# Mutating a minibinder against an Actinomycetes acylphosphatase

A tryptophan, its broad indole ring offered from a β-strand, is the most distinctive residue of this site on an acylphosphatase from Actinomycetes. The binder is an 86-residue miniprotein. Every structure and binding outcome here comes from a prediction, and none from an assay.

Target sequence: MTDESDVRGREVRGRDDGDRDDGGRDQGACTEKSQLVIWVTGQVQGVGFRWWVREQASALGLGGSASNLEDGSVEIVLEGTRSDCAEVLAKVQRGGAPGRVESAVHRWGPRTGATTFTVS

Starting binder: MARKYYSPNDPVAVIKDGDREFEIYLYEVPGPKGRALNIRIKEKGKREILTIDYEPENFSKELSKEALLEVARLAREELRRRGYIR

Computed backbone of the complex, before any changes:
């Protein structure tokens, strides 16, 4: 097994300490926003999935979007705290949404400042 | 060629089939010709880990949507081959 390569990965989280600049994340959850982009495949277009995602995102105050793409996938963009974005991701993964999720891939990235959630 | 890392503690994808759910992790590992990615497939609630070596055509600052979907496709293919999913 390749656990030895995994072991090196354990320490990756320690670098977050350096970002603590103190000023950047002191009291404000709203100043600690991250972007999470999720691409979902399966039976997810034309079944109410994007509106369900909007409901989950809005309940947590997240900005972003849910969009049908030409390849049949749905692109979800979430902007908010890392934990709130991850919560929506977990809900997408857990099920309960209309349709049928076969895969969900995602990427974290820099925020763009979205404050509202749109469906297209 | 720029190198790209994903956190080894955060999955990059989840694959679902019925009630079964599989988390997909990416690790950068040494490869026969330099660098490679190790795709690790872990079913939630289970200890077994399946692995696939994957050599993308390009390493860049971050994996594209297309590369991430290819990782998911490879993982699903392996799960299907082993009889874990349809």
């Amino acid at each position: 097994m390749t656990d030895e390569s995994d072991v090196r990965g354990r320490e990756v989280r320690g670098r977050d300490d350096g970002d603590r600049d103190d000023g950047g994340r002191d009291q404000g959850a709203c100043t600690e926003k991250s972007q999470l982009v999720i691409w979902v495949t399966g039976q997810v277009q034309g079944v109410g999935f994007r509106w369900w995602v909007r409901e989950q995102a809005s309940a947590l105050g997240l900005g972003g979007s849910a969009s049908n793409l030409e390849d049949g996938s749905v692109e979800i963009v979430l902007e908010g705290t890392r934990s709130d974005c991850a919560e929506v991701l977990a809900k997408v993964q857990r099920g309960g949404a209309p349709g049928r999720v076969e895969s969900a891939v995602h990427r974290w990235g820099p925020r763009t400042g979205a404050t509202t959630f749109t469906v297209s | 060629m720029a190198r790209k890392y994903y956190s080894p503690n955060d999955p990059v994808a989840v694959i679902k089939d019925g009630d079964r759910e599989f988390e997909i992790y990416l690790y950068e590992v040494p490869g026969p010709k330099g660098r490679a990615l190790n795709i690790r497939i872990k079913e939630k609630g289970k200890r077994e880990i399946l692995t696939i070596d994957y050599e993308p055509e390009n390493f860049s600052k971050e994996l594209s949507k297309e590369a991430l979907l290819e990782v998911a496709r490879l993982a699903r293919e392996e799960l299907r081959r082993r009889g874990y999913i349809r």

In the starting model, the binder's first strand pairs with target Glu102, Ala104 and His106 through backbone hydrogen bonds, while its helix lies against target Trp39 and Val105. Each variant is made from, and compared with, the best design so far. Mutations always refer to the binder.

## P8E and R76Y

Together, P8E and R76Y are predicted to impair binding severely. Binder Pro8, in a loop, has no lasting target contact, and Arg76, on the helix, only grazes target Glu102 and Ser103. The variant has no reliable placement. Losing a positive charge near Glu102 may matter, but so may loosening the loop. Both mutations are dropped.

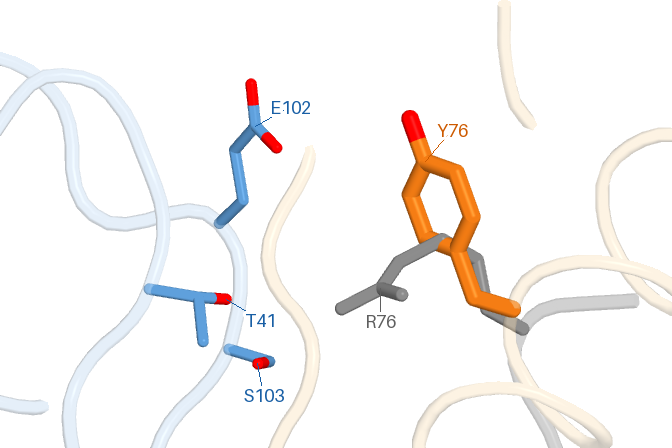
R76Y near target Thr41, Glu102 and Ser103, with the old side chain gray, the new one orange and target residues blue. Throughout, dashed lines are the polar contacts of just the one model drawn; the text counts only contacts that most of the models share.

## K16I

The modelled interaction gets stronger with K16I. On the binder's first strand, Lys16 hydrogen-bonds to the backbone of target Gln93 and Arg94. Isoleucine gives up those bonds but still rests against target Gln93 and Val101 and keeps the backbone pairing with Glu102. A nonpolar, strand-favoring side chain probably suits this spot better than a flexible, charged one. K16I is carried forward.

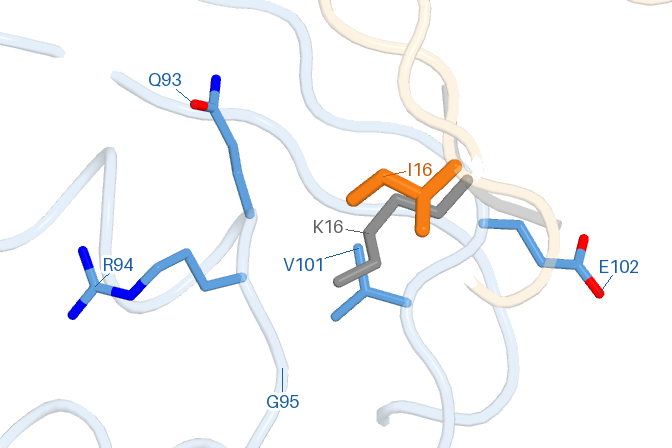
K16I with target Gln93, Arg94, Val101 and Glu102.

## V14T

V14T ranks worse. Like valine, threonine at this strand position touches target Gln93 and pairs with the backbone of Ala104, and it adds a hydrogen bond to Gln93. That bond may not repay the cost of taking a hydroxyl out of water. Val14 stays.

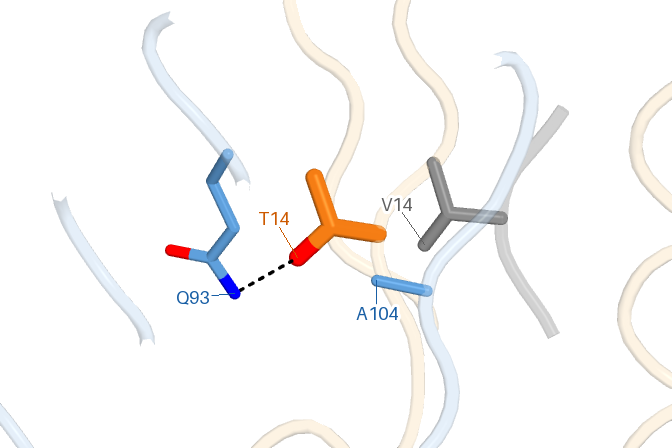
V14T beside target Gln93 and Ala104.

## P11I, I15M and L68A

With P11I, I15M and L68A, the binder is far less likely to bind, by the model. Beforehand, the backbone of loop residue Pro11 bonds to target His106, strand residue Ile15 skims Glu102 and Ser103, and helix residue Leu68 covers Trp39 and Val105. Afterwards the placement is uncertain. Alanine would leave a hydrophobic gap, though its share of the loss is unknown. None is kept.

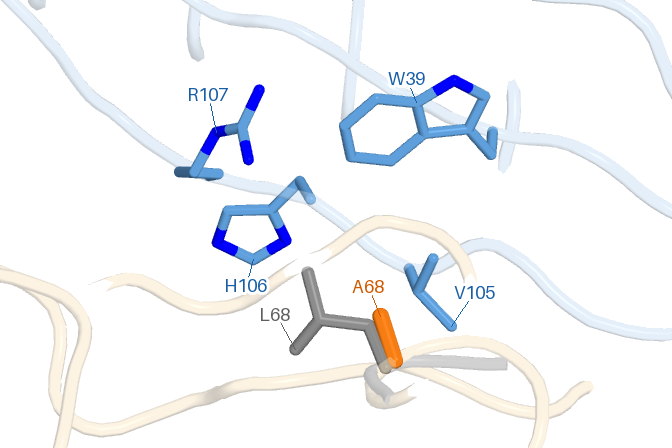
L68A, with the variant laid onto the earlier pose, near target Trp39, Val105, His106 and Arg107.

## A13N

A13N is predicted to impair binding. Asparagine touches target Val105, as alanine does, but the binder shifts. Its Arg76 gains a hydrogen bond to target Ser103, while Val12, Val14 and Ile16 lose their backbone pairing with His106, Ala104 and Glu102. The larger, polar side chain seems to pry the strands apart, and it is dropped.

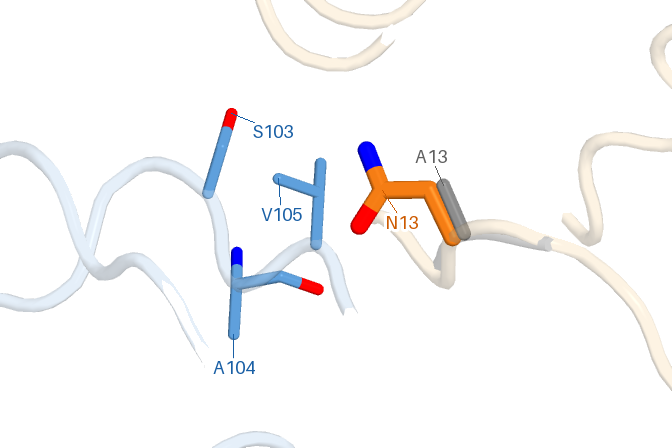
A13N near target Ser103, Ala104 and Val105, with the old binder laid onto the new pose.

## R3H, K4P and K65R

The variant carrying R3H, K4P and K65R ranks better. Binder loop positions 3 and 4 make no steady target contact in either form. On the helix, Arg65 retains lysine's contacts with target Trp39 and target Leu69 and its salt bridge to Asp71, and adds a hydrogen bond to Ser73. The guanidinium group's extra donors plausibly help, though K65R is not tested alone. All three are kept.

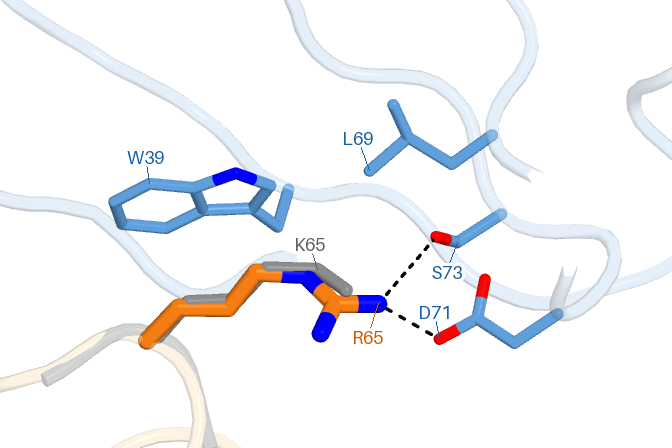
K65R among target Trp39, Leu69, Asp71 and Ser73.

## A72L

A72L strengthens the modelled interaction. Alanine on the binder helix hardly reaches target Val105, whereas leucine settles against both Ser103 and Val105, probably filling spare room. Binder Val14 also gains contact with target Ala104, although Arg65 loses target Leu69 and the binder's own Leu69 loses Val105. This becomes the best design so far.

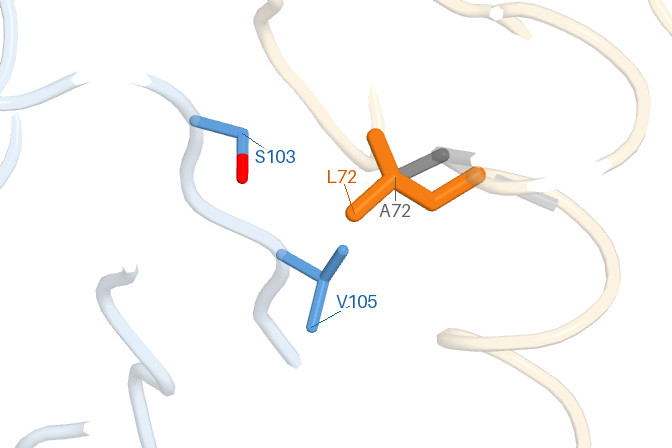
A72L against target Ser103 and Val105.

## P11V

Predicted binding weakens with P11V. The backbone bond from this loop position to target His106 survives, but binder Val14 loses its side-chain contact with Ala104, and Arg65 and Arg76 lose hydrogen bonds to target Ser73 and Ser103. Proline's rigidity may help position the strand that follows it, and Pro11 stays.

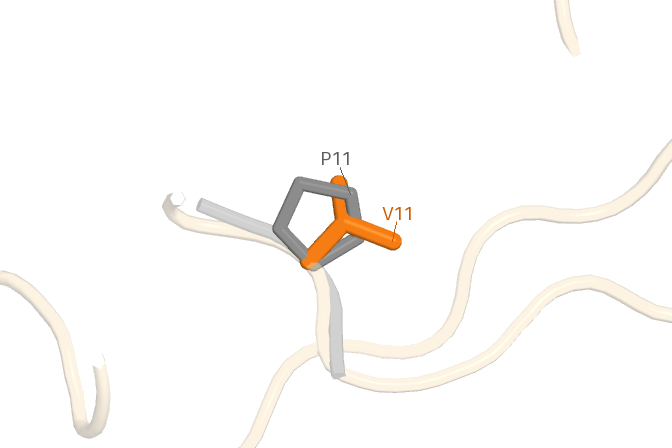
P11V, with no target residue close enough to be drawn.

## V12A, I15A and L72R

Combining V12A, I15A and L72R ranks far worse. Binder Val12 had paired with target His106, Ile15 had brushed Glu102 and Ser103, and Leu72 had covered Ser103 and Val105. The model now finds no convincing arrangement. Alanines could destabilize the strand, and arginine brings charge to a nonpolar contact, but these effects cannot be separated. All are discarded.

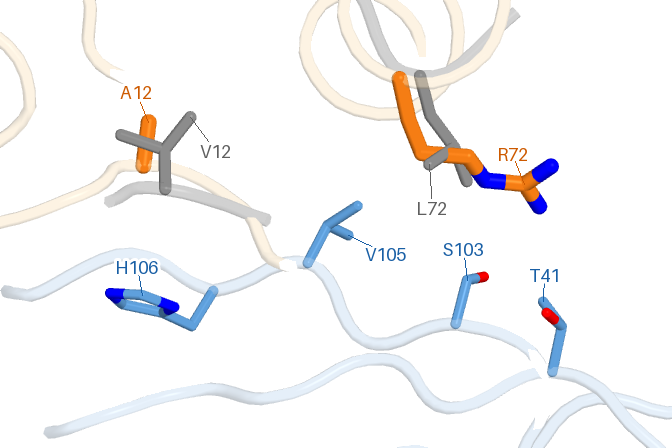
L72R and V12A with target Thr41, Ser103, Val105 and His106.

## M1Q, A13G and D53P

M1Q, A13G and D53P together are predicted to improve binding. Binder position 1, at the terminus, and position 53, on the fourth strand, have no steady target contact before or after. Where Ala13 leaned on target Val105, glycine only skims Ala104, Val105 and His106, and binder Arg65 loses its bond to Ser73. The contacts do not explain the gain. All three go forward.

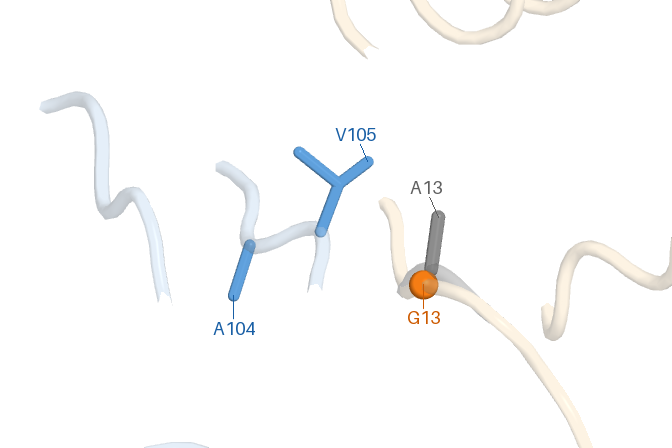
A13G beside target Ala104 and Val105.

## E62I and L69F

The binder becomes more likely to bind, by the model, with E62I and L69F. Loop position 62 makes no steady target contact either way. On the binder helix, Leu69 scarcely meets target Val105, but phenylalanine spans Trp39, Thr41 and Val105. Binder Tyr5 also gains contact with target Pro110. Better coverage by the ring is the likely explanation, though E62I may contribute. Both are retained.

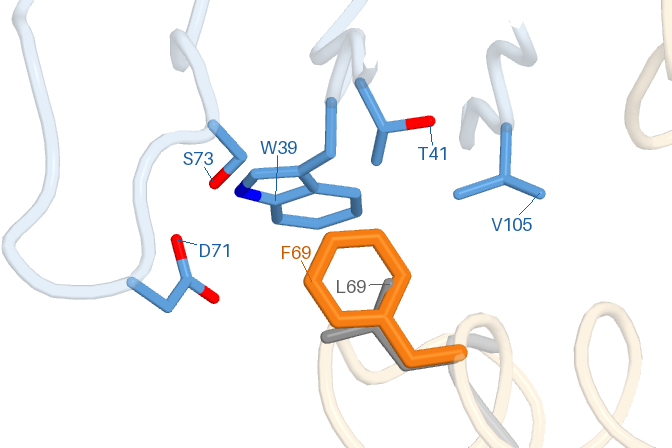
L69F with target Trp39, Thr41 and Val105.

## L68R

The modelled interaction gets weaker with L68R. Arginine keeps leucine's contacts with target Trp39 and Val105 and adds a hydrogen bond to the His106 backbone. However, the binder shifts, with Ile16 gaining contact with target Glu102 and Tyr5 losing Pro110. A charge probably fits poorly on this hydrophobic patch, especially near target Arg107. Leu68 stays.

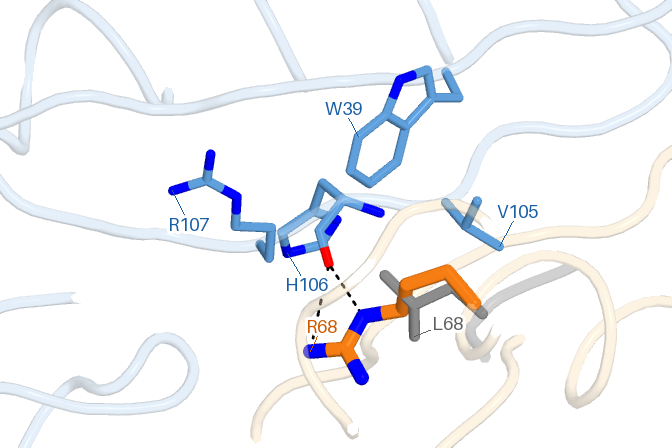
L68R near target Trp39, Val105, His106 and Arg107, with the old binder laid onto the new pose.

## Y5K, L68W and L72T

Y5K, L68W and L72T bring a large drop in predicted binding. In the binder's opening loop, lysine loses the hold that Tyr5 has on target Trp108, Gly109 and Pro110. Trp68 keeps Trp39 and Val105 and reaches Arg107, but Thr72 only grazes Ser103 and Val105, and the pose moves. Lost packing at positions 5 and 72 or the indole's bulk could be responsible. None is kept.

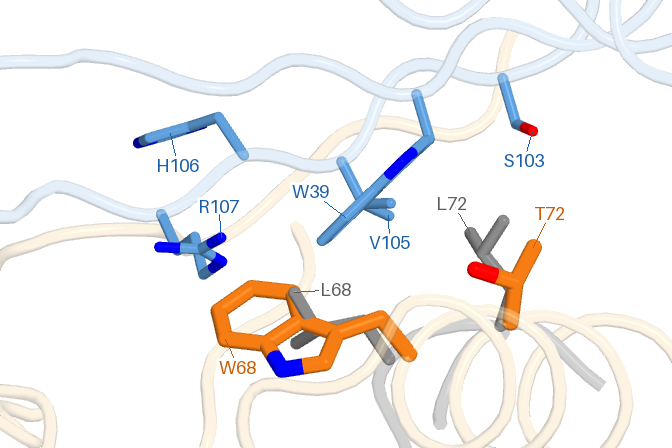
L68W and L72T with target Trp39, Ser103, Val105 and Arg107.

## L68F

L68F ranks about the same. Phenylalanine preserves leucine's contacts with target Trp39 and Val105 and extends to His106 and Arg107. The position appears to tolerate a nonpolar ring without profiting from the extra reach, so leucine remains.

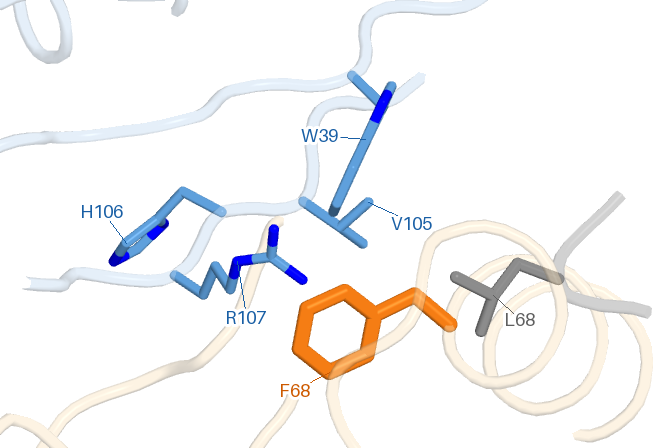
L68F against target Trp39, Val105, His106 and Arg107.

## I16F

I16F leaves the modelled interaction essentially unchanged. Isoleucine at this stage touches target Gln93 and pairs with the Glu102 backbone. Phenylalanine does both and also lies against Val101 and Glu102, while binder Val14 regains Ala104. Either hydrophobic side chain seems sufficient, and Ile16 stays.

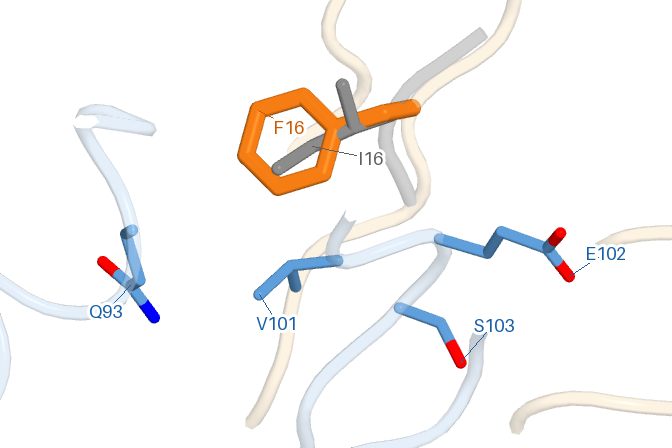
I16F beside target Gln93, Val101 and Glu102.

## G13R, I15S and F69Q

The combination of G13R, I15S and F69Q is predicted to impair binding greatly, and the complex can no longer be placed with confidence. Arginine may crowd the spot where binder Gly13 skims target Ala104 to His106. Serine may weaken the strand at Ile15, and glutamine removes the ring covering target Trp39, Thr41 and Val105. No single cause is isolated, and all three are dropped.

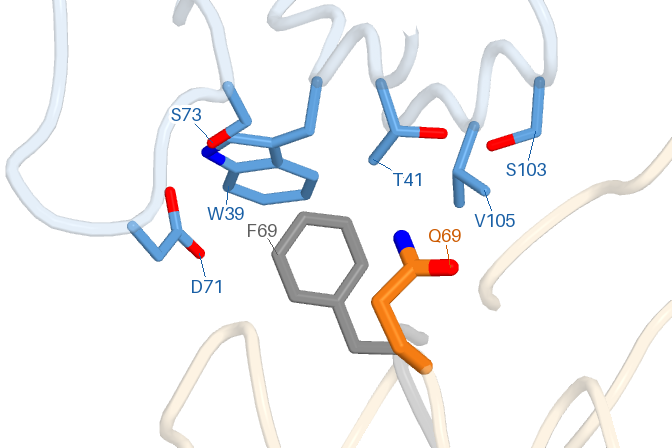
F69Q with target Trp39, Thr41 and Val105.

## What this target wants from a binder

The overall best design is the variant that introduces E62I and L69F, and it also carries M1Q, R3H, K4P, A13G, K16I, D53P, K65R and A72L. It ranks far better than the start, with a confidently predicted interface.

Final binder: QAHPYYSPNDPVGVIIDGDREFEIYLYEVPGPKGRALNIRIKEKGKREILTIPYEPENFSKILSREALFEVLRLAREELRRRGYIR

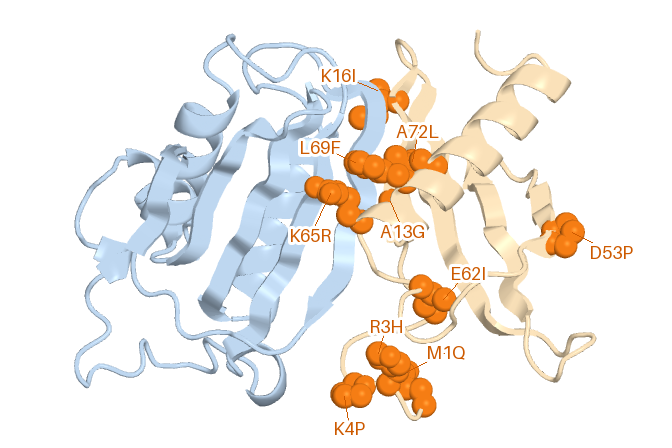
The final complex, with the target pale blue, the binder pale orange and side chains that differ from the start as orange spheres.

The predictions favor a binder strand whose positions 12, 14 and 16 pair with the backbone of target His106, Ala104 and Glu102. They prefer proline at 11, a tiny residue at 13, and nonpolar side chains at 14 and 16 beside target Gln93. Ile15 is prudent to keep, since every variant changing it ranks far worse, although it never changes alone.

On the binder helix, they favor hydrophobic cover for target Trp39, Thr41, Ser103 and Val105: leucine or phenylalanine at 68, leucine at 72 and probably phenylalanine at 69. Around that patch, the final model places binder Arg65 against target Trp39 and Leu69, Arg76 at the Glu102 backbone, Leu63 against Arg107, Tyr5 along Trp108 to Pro110, and Asp10 in a salt bridge with Arg82.

They disfavor polar bulk at binder position 13, a hydroxyl at 14 and a positive charge at 68. An added hydrogen bond does not offset a poor fit in these models, and enlarging an already suitable hydrophobic side chain brings no clear predicted gain.